# Designing a nanobody against an HTH merR-type domain-containing protein

The target is an HTH merR-type domain-containing protein from Lactobacillus: MYLKEFIQKENTTPDTVRHYIYLKLLNPGRKGKNYWFTENETDTFEAIKEFQGLGFSLQEIKDIKKLHDESCSTEKQRKQNLKLIKDKIAVINAKINKLKMQKKVLEEVGEILQIKSIIETRKK

The starting nanobody, numbered sequentially along its chain, is: QLQLVESGGGLVQAGGSMRLSCAASRNVNFGGMGWHRQAPGKQRELVAKIGIDSINYADSVKGRFTISRDNTKNTVYLQMNSLKVEDTAVYYCAARDLLRWGYYWGQGTQVTVSS

Modelled complex:
């Protein structure tokens, strides 16, 4: 498919696709002078979005892809991927703790407001 | 190895509703789980996908189909309302694994919409 079709299918922008090509995360072929995208490019683009959704930077994704391309299914790849996963879990755990604290504050404010509502309802 | 088990297909009259389910053998929903369909003599096309941040629908099903998930059951649902004869197809569940650069596919379930 051509660039316009790919952009529409993946719900993205021309600048994003060109940036991924510049970073060598996407490597489409050509039909004449135009880029030509196959299912390989679709799969790669969606994998990049998956990693970004988990909090990985584009540089980290580039490093993951390079390791996958050069060292797929090796002990080195597994160890490095495990470290990256553990580090991201630690970041996510910190975010979860912050959200738990925020939730607790709102629950306490809500209890105060509910008590005030009950007091107003219980007029003498 | 990931397994996807689809259920819920069958025969329904035009204008009717049907719900498809796809259960995954482990948690795979971050890269997206979704539904594709293939009508006879046509290429497989995306119907709907649900990822960590987004839900996407094909234009032909917007407003009629709803994708949802239950992360506690590793299950994705496709609610299909206002069904049309042109929705007749084999519907495939698809999922991405974090360390894979392709899709895992279910076996497919037939949906037939009669006029």
């Amino acid at each position: 498919m051509y660039l316009k079709e790919f952009i529409q299918k993946e719900n993205t922008t021309p600048d994003t696709v060109r940036h991924y090509i510049y970073l060598k995360l996407l490597n489409p072929g050509r039909k004449g002078k135009n880029y030509w995208f196959t299912e390989n490019e679709t799969d790669t683009f969606e994998a990049i979005k998956e990693f970004q959704g988990l909090g990985f930077s584009l540089q980290e994704i580039k490093d993951i892809k390079k390791l996958h391309d050069e060292s797929c299914s090796t002990e080195k790849q597994r160890k490095q991927n495990l470290k990256l996963i553990k580090d991201k879990i630690a970041v996510i755990n910190a975010k979860i703790n912050k959200l738990k604290m925020q939730k607790k504050v709102l629950e306490e404010v809500g209890e105060i407001l509910q008590i005030k509502s009950i007091i107003e309802t219980r007029k003498k | 190895q990931l397994q996807l088990v689809e259920s819920g297909g069958g025969l329904v009259q035009a204008g009717g509703s049907m719900r498809l389910s796809c259960a995954a053998s482990r948690n795979v929903n971050f890269g997206g789980m979704g539904w594709h369909r293939q009508a006879p003599g046509k290429q497989r096309e995306l119907v709907a996908k649900i990822g960590i941040d987004s839900i996407n629908y094909a234009d032909s099903v917007k407003g009629r189909f709803t994708i949802s998930r239950d992360n506690t059951k590793n299950t994705v649902y496709l609610q299909m309302n206002s069904l049309k004869v042109e929705d007749t197809a084999v519907y495939y569940c698809a999922a991405r694994d974090l360390l894979r650069w392709g899709y895992y596919w279910g076996q497919g379930t037939q949906v037939t919409v009669s006029s």

All structures and outcomes below are computed predictions, plausible but untested by experiment.

## CDR3 and the target's helices

The first mutant, W101L, is a poorer predicted binder than the starting design, our initial reference. In the nanobody's CDR3 loop, W101 rests against target residues T44, A47, F51, K65 and H68. With leucine there, no reliable binding arrangement emerges, perhaps because the smaller side chain cannot cover the same surface. Tryptophan stays.

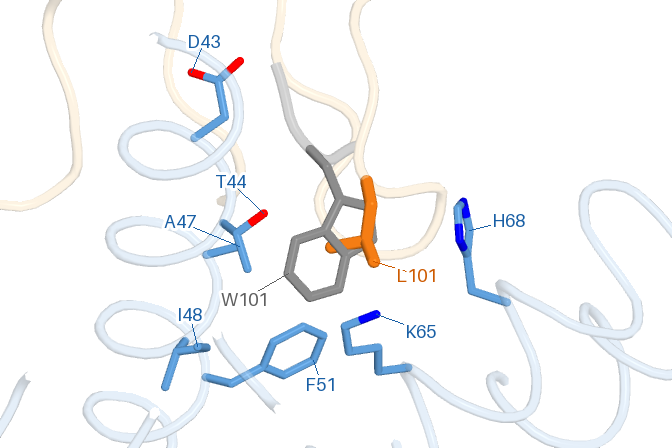
W101L is shown near target T44, A47, F51, K65 and H68, with the old side chain gray, the new one orange and target residues blue. Each close-up shows one of several predicted models, with close polar atoms joined by dashes; only those that persist from model to model count as bonds in the text.

R96M is expected to help. The CDR3 arginine forms salt bridges with target D43 and E46 and a hydrogen bond to the D43 backbone. Methionine gives up these bonds but still lies against both residues and also reaches A47, suggesting that nonpolar packing can outweigh charge here. Elsewhere, binder L98 gains contact with target A47, while binder I52 makes a backbone hydrogen bond to target E50 and replaces binder F30 against target L54. This mutant becomes the reference.

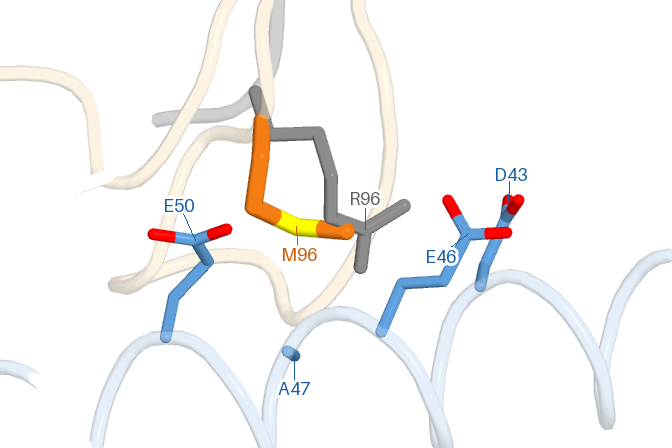
R96M is shown with target D43, E46, A47 and E50.

M96G is predicted to weaken binding greatly. Glycine removes the side chain that covers target D43, E46 and A47, and the nanobody can no longer be placed with confidence. Lost packing and a more flexible backbone are both plausible causes. M96 is retained.

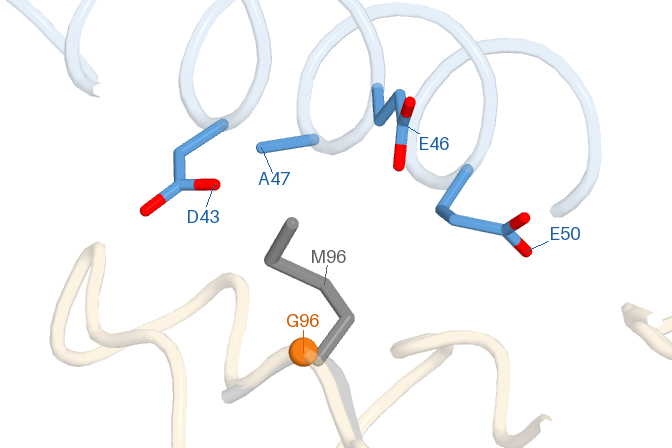
M96G is laid onto the reference pose beside target D43, E46, A47 and E50.

G102Q gives a better predicted binder and is carried forward. Like the glycine before it, this CDR3 glutamine only grazes target D43. The neighboring binder residue Y103 gains a backbone hydrogen bond to D43, while binder W101 loses contact with target I61. Replacing glycine may steady the loop, but glutamine's own contacts do not explain the gain.

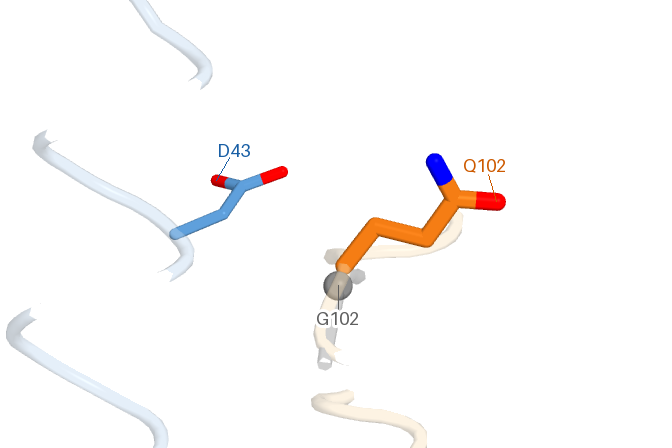
G102Q is shown next to target D43.

For W101Y, the outcome is a much poorer predicted binder. In the reference, tryptophan touches target T44, A47, I48, F51, I64, K65 and H68, whereas the tyrosine mutant has no dependable fit. An aromatic ring alone seems insufficient: tyrosine is smaller and brings a polar hydroxyl to a largely nonpolar patch. The reference is unchanged.

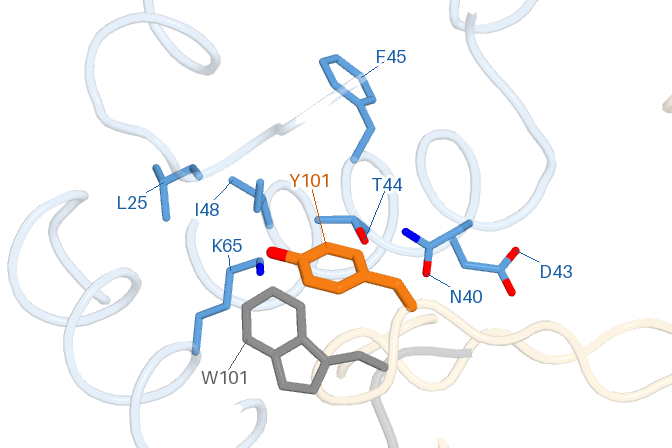
W101Y is overlaid on the reference pose near target D43, T44, F45, I48 and K65.

## The acidic patch

G31S+G32S+Y103K is predicted to strengthen binding. The CDR1 glycines hardly reach target E50, but each serine forms a hydrogen bond with it. In CDR3, Y103 lies against target D43 and E46; lysine forms salt bridges with both and preserves the backbone hydrogen bond to D43. Binder M96 also gains contact with target E50.

Some interactions disappear: binder K49 loses its salt bridge to target E46, binder I52 leaves target L54, and binder R100 loses a backbone hydrogen bond to target H68. Hydroxyl groups and a positive charge plausibly suit this acidic surface, although no single mutation can be given the credit. All three enter the reference.

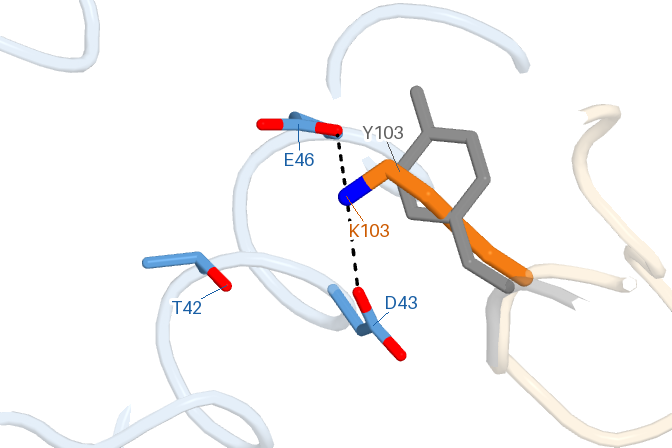
Y103K is shown with target T42, D43 and E46.

## The nonpolar patch and its neighbors

W101L, now made in this updated reference, is expected to hurt badly. Leucine still meets target K65 and H68 but loses tryptophan's contacts with T44, A47, I48, F51 and I61. This supports the inference that the broad indole ring spans a surface that leucine cannot. The mutation is dropped.

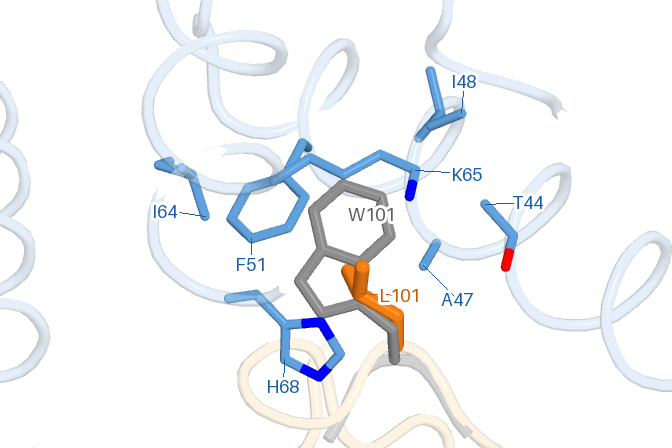
W101L is shown among target T44, A47, I48, F51, I64, K65 and H68.

L98K yields a far poorer predicted binder. Lysine keeps the CDR3 leucine's contacts with target A47, E50 and F51, and even adds a salt bridge to E50. However, the nanobody shifts: its F30 meets target F51 and L54, and its H36 hydrogen bonds to target E39. Binder S31 loses its bond to E50, and binder M96 leaves target E46 and A47. The new interactions apparently do not repay these losses, and L98 stays.

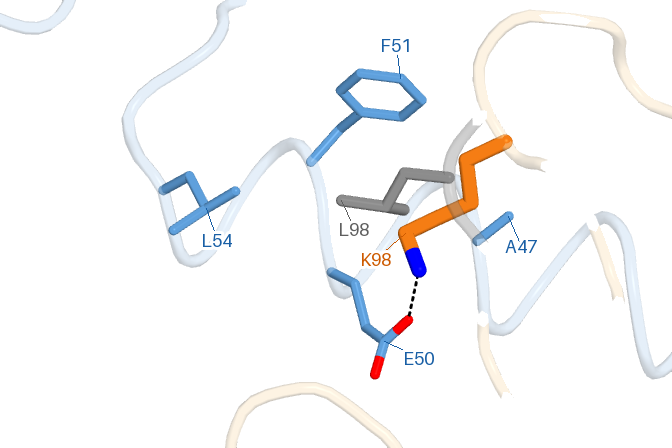
L98K is shown with target A47, E50, F51 and L54.

S31Y+L98F+W101S is predicted to weaken binding sharply. The nanobody adopts a different pose, in which Y31 lacks serine's bond to target E50 and has no consistent partner. S101 merely brushes target T44, while F98 takes over much of tryptophan's former site, touching target T44, A47, I48, F51 and I61. Filling that patch from another position does not appear to rescue this combination, which is discarded.

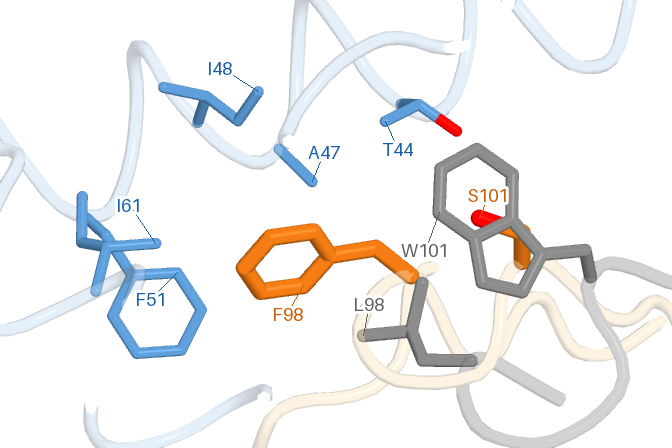
W101S and L98F are shown near target T44, A47, I48, F51 and I61, with the old binder laid onto the new pose.

With S31Y+L98Y+R100E, the nanobody is again a much poorer predicted binder. Y31 makes no lasting contact, Y98 still touches target A47, E50 and F51, and E100 forms a backbone hydrogen bond to target H68, which arginine only skims. The pose shifts, giving binder F30 and H36 the same new contacts as in L98K. Binder S32 loses its bond to target E50, and binder M96 separates from target E46 and A47. This mutant cannot tell us which mutation is responsible, and none is kept.

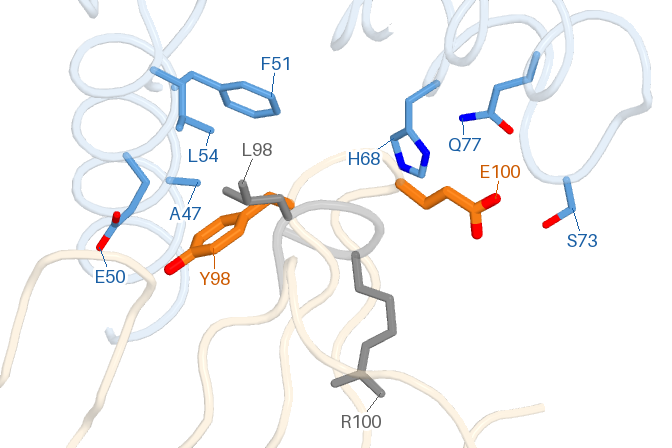
L98Y and R100E are shown with target A47, E50, F51, L54 and H68.

L98F+Q102H+K103E is expected to hurt severely. No trustworthy pose is found, so new contacts cannot be assigned. Glutamate replaces a lysine that pairs with target D43 and E46, making charge repulsion a reasonable suspect, but the bulkier residue at 98 or the histidine at 102 could also contribute. The reference stands.

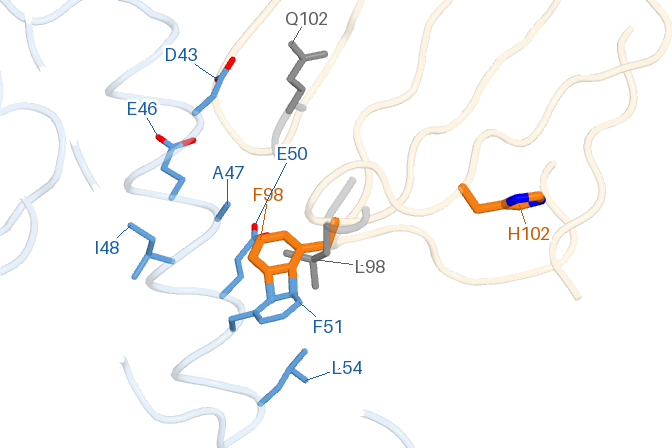
L98F and Q102H are shown near target D43, E46, A47, E50 and F51.

## Around target E50 and H68

S32K makes a poorer predicted binder. In place of serine's hydrogen bond to target E50, lysine forms salt bridges with both E46 and E50. The nanobody moves, bringing its F30 against target F51 and L54 and pairing its K49 with E46. Meanwhile, binder S31 loses its bond to E50, and binder M96 loses contact with target D43 and E46. The long side chain probably needs more room than the reference pose allows, so serine remains.

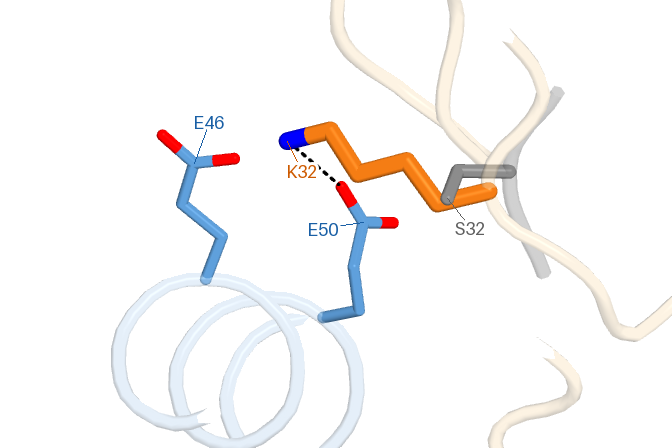
S32K is shown beside target E46 and E50, with the old binder laid onto the new pose.

R100T is predicted to weaken binding. Both side chains make only glancing contact with target H68, so there is no clear local explanation. Binder I52 regains contact with target L54, but binder K103 loses its salt bridge to target D43. That loss, or the removal of positive charge near an acidic surface, may account for the result. R100 is kept.

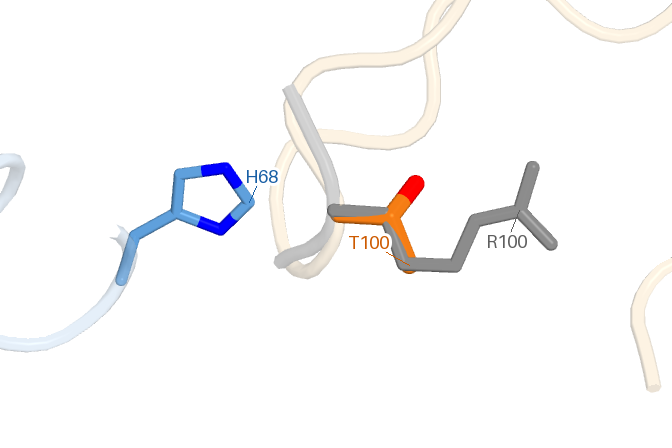
R100T is shown next to target H68.

L99I leaves predicted binding essentially unchanged. The backbone hydrogen bond from this CDR3 position to target H68 gives way to a faint contact, and binder K103 fits less closely against target D43. Neither change seems to matter much. With no clear gain, the reference keeps leucine.

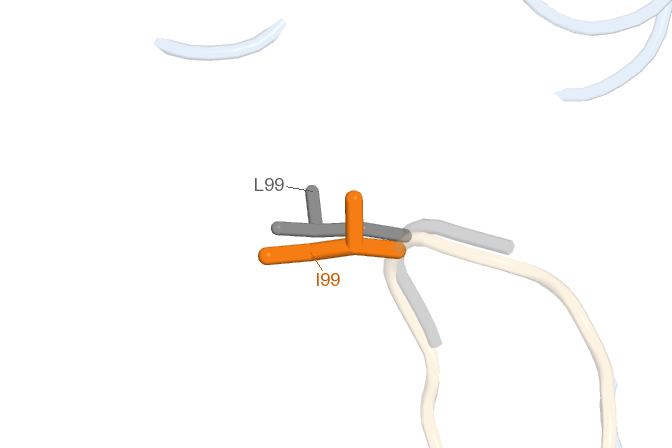
L99I is shown with no target residue close enough to be drawn.

S32A is expected to be about neutral. Alanine rests against target E50 instead of hydrogen bonding to it, while binder I52 and W101 pick up contacts with target L54 and I64, respectively. Taken with S32K, this suggests that small size matters more than the hydroxyl at position 32. The reference retains serine.

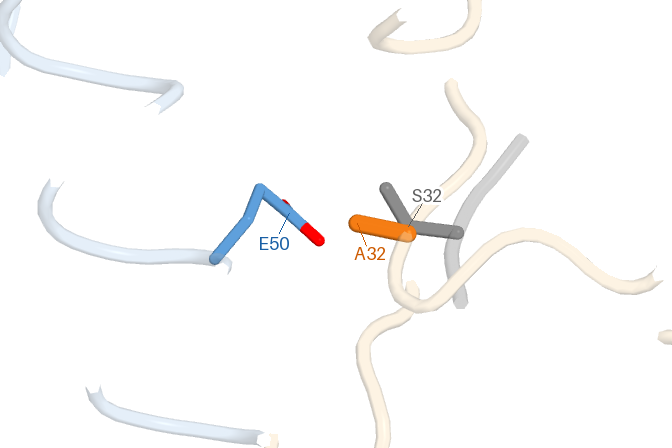
S32A is shown beside target E50.

## The surface around target A47 and F51

L98F on its own is predicted to weaken binding greatly. Phenylalanine touches target A47 and E50 but loses leucine's contact with F51. As the nanobody shifts, its F30 meets target F51 and L54 and its H36 bonds to target E39. Binder S31 and S32 both lose their hydrogen bonds to E50, and binder M96 leaves target E46. The rigid ring appears to fit only by displacing its neighbors, and the mutation is not adopted.

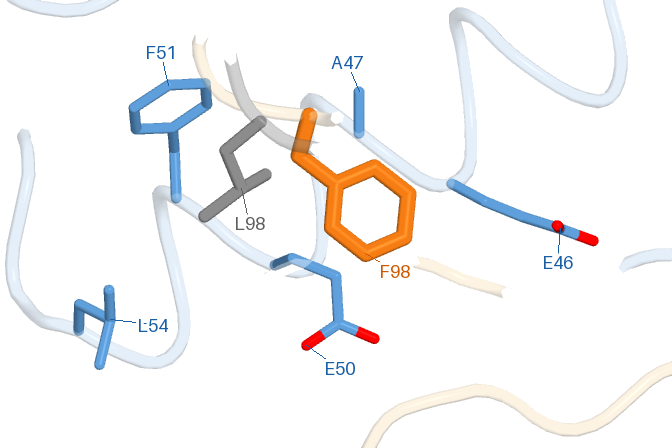
L98F is shown with target E46, A47, E50, F51 and L54.

L98Y alone is also a far poorer predicted binder, leaving the reference in place. Tyrosine preserves the contacts with target A47, E50 and F51, yet the nanobody shifts, with the same gains and losses elsewhere as in L98F. Lysine, phenylalanine and tyrosine differ chemically but all reach farther than leucine, which suggests that space limits this position.

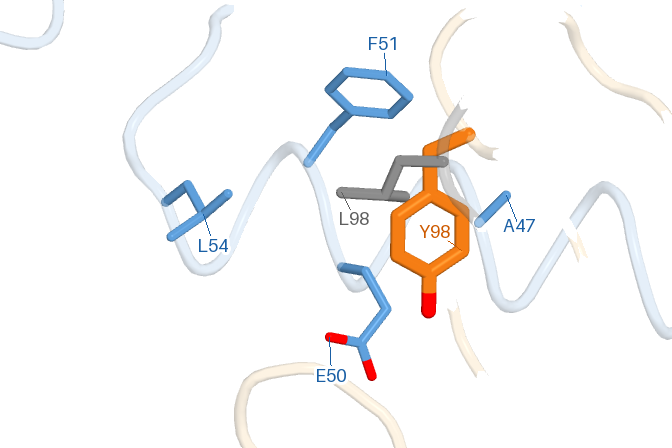
L98Y is shown with target A47, E50, F51 and L54.

## The whole interface

The best design carries G31S+G32S+R96M+G102Q+Y103K. It is a far better predicted binder than the starting nanobody, although confidence in its modelled interface is only moderate.

Its sequence is: QLQLVESGGGLVQAGGSMRLSCAASRNVNFSSMGWHRQAPGKQRELVAKIGIDSINYADSVKGRFTISRDNTKNTVYLQMNSLKVEDTAVYYCAAMDLLRWQKYWGQGTQVTVSS

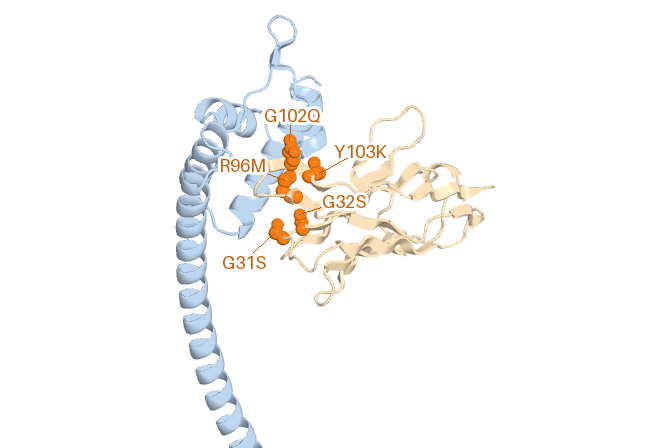
The final complex is shown with the target pale blue, the binder pale orange and the side chains that differ from the start as orange spheres.

The predictions favor a closely fitted nonpolar core in the binder's CDR3. Tryptophan at 101 spans the target patch around T44, A47, I48, F51 and I61, out to K65 and H68. Leucine at 98 provides a compact fit against target A47, E50 and F51, and methionine at 96 lays a flexible, uncharged chain along target D43, E46, A47 and E50.

Around that core, the favored design supplies partners for the target's acidic residues. Binder K103 pairs with target D43 and E46, while binder S31, S32 and K49 engage target E50, although the mutations at 31, 32 and 103 show their predicted benefit only as a group. Glutamine is preferred to glycine at binder position 102, and arginine to threonine at 100. Alanine at 32 and isoleucine at 99 are tolerated.

The predictions argue against shrinking the binder's W101, removing the side chain at 96, placing longer or aromatic residues at 98, and putting lysine at 32. Against this target, an added salt bridge is not expected to pay if it pulls the nanobody away from the packing it already has.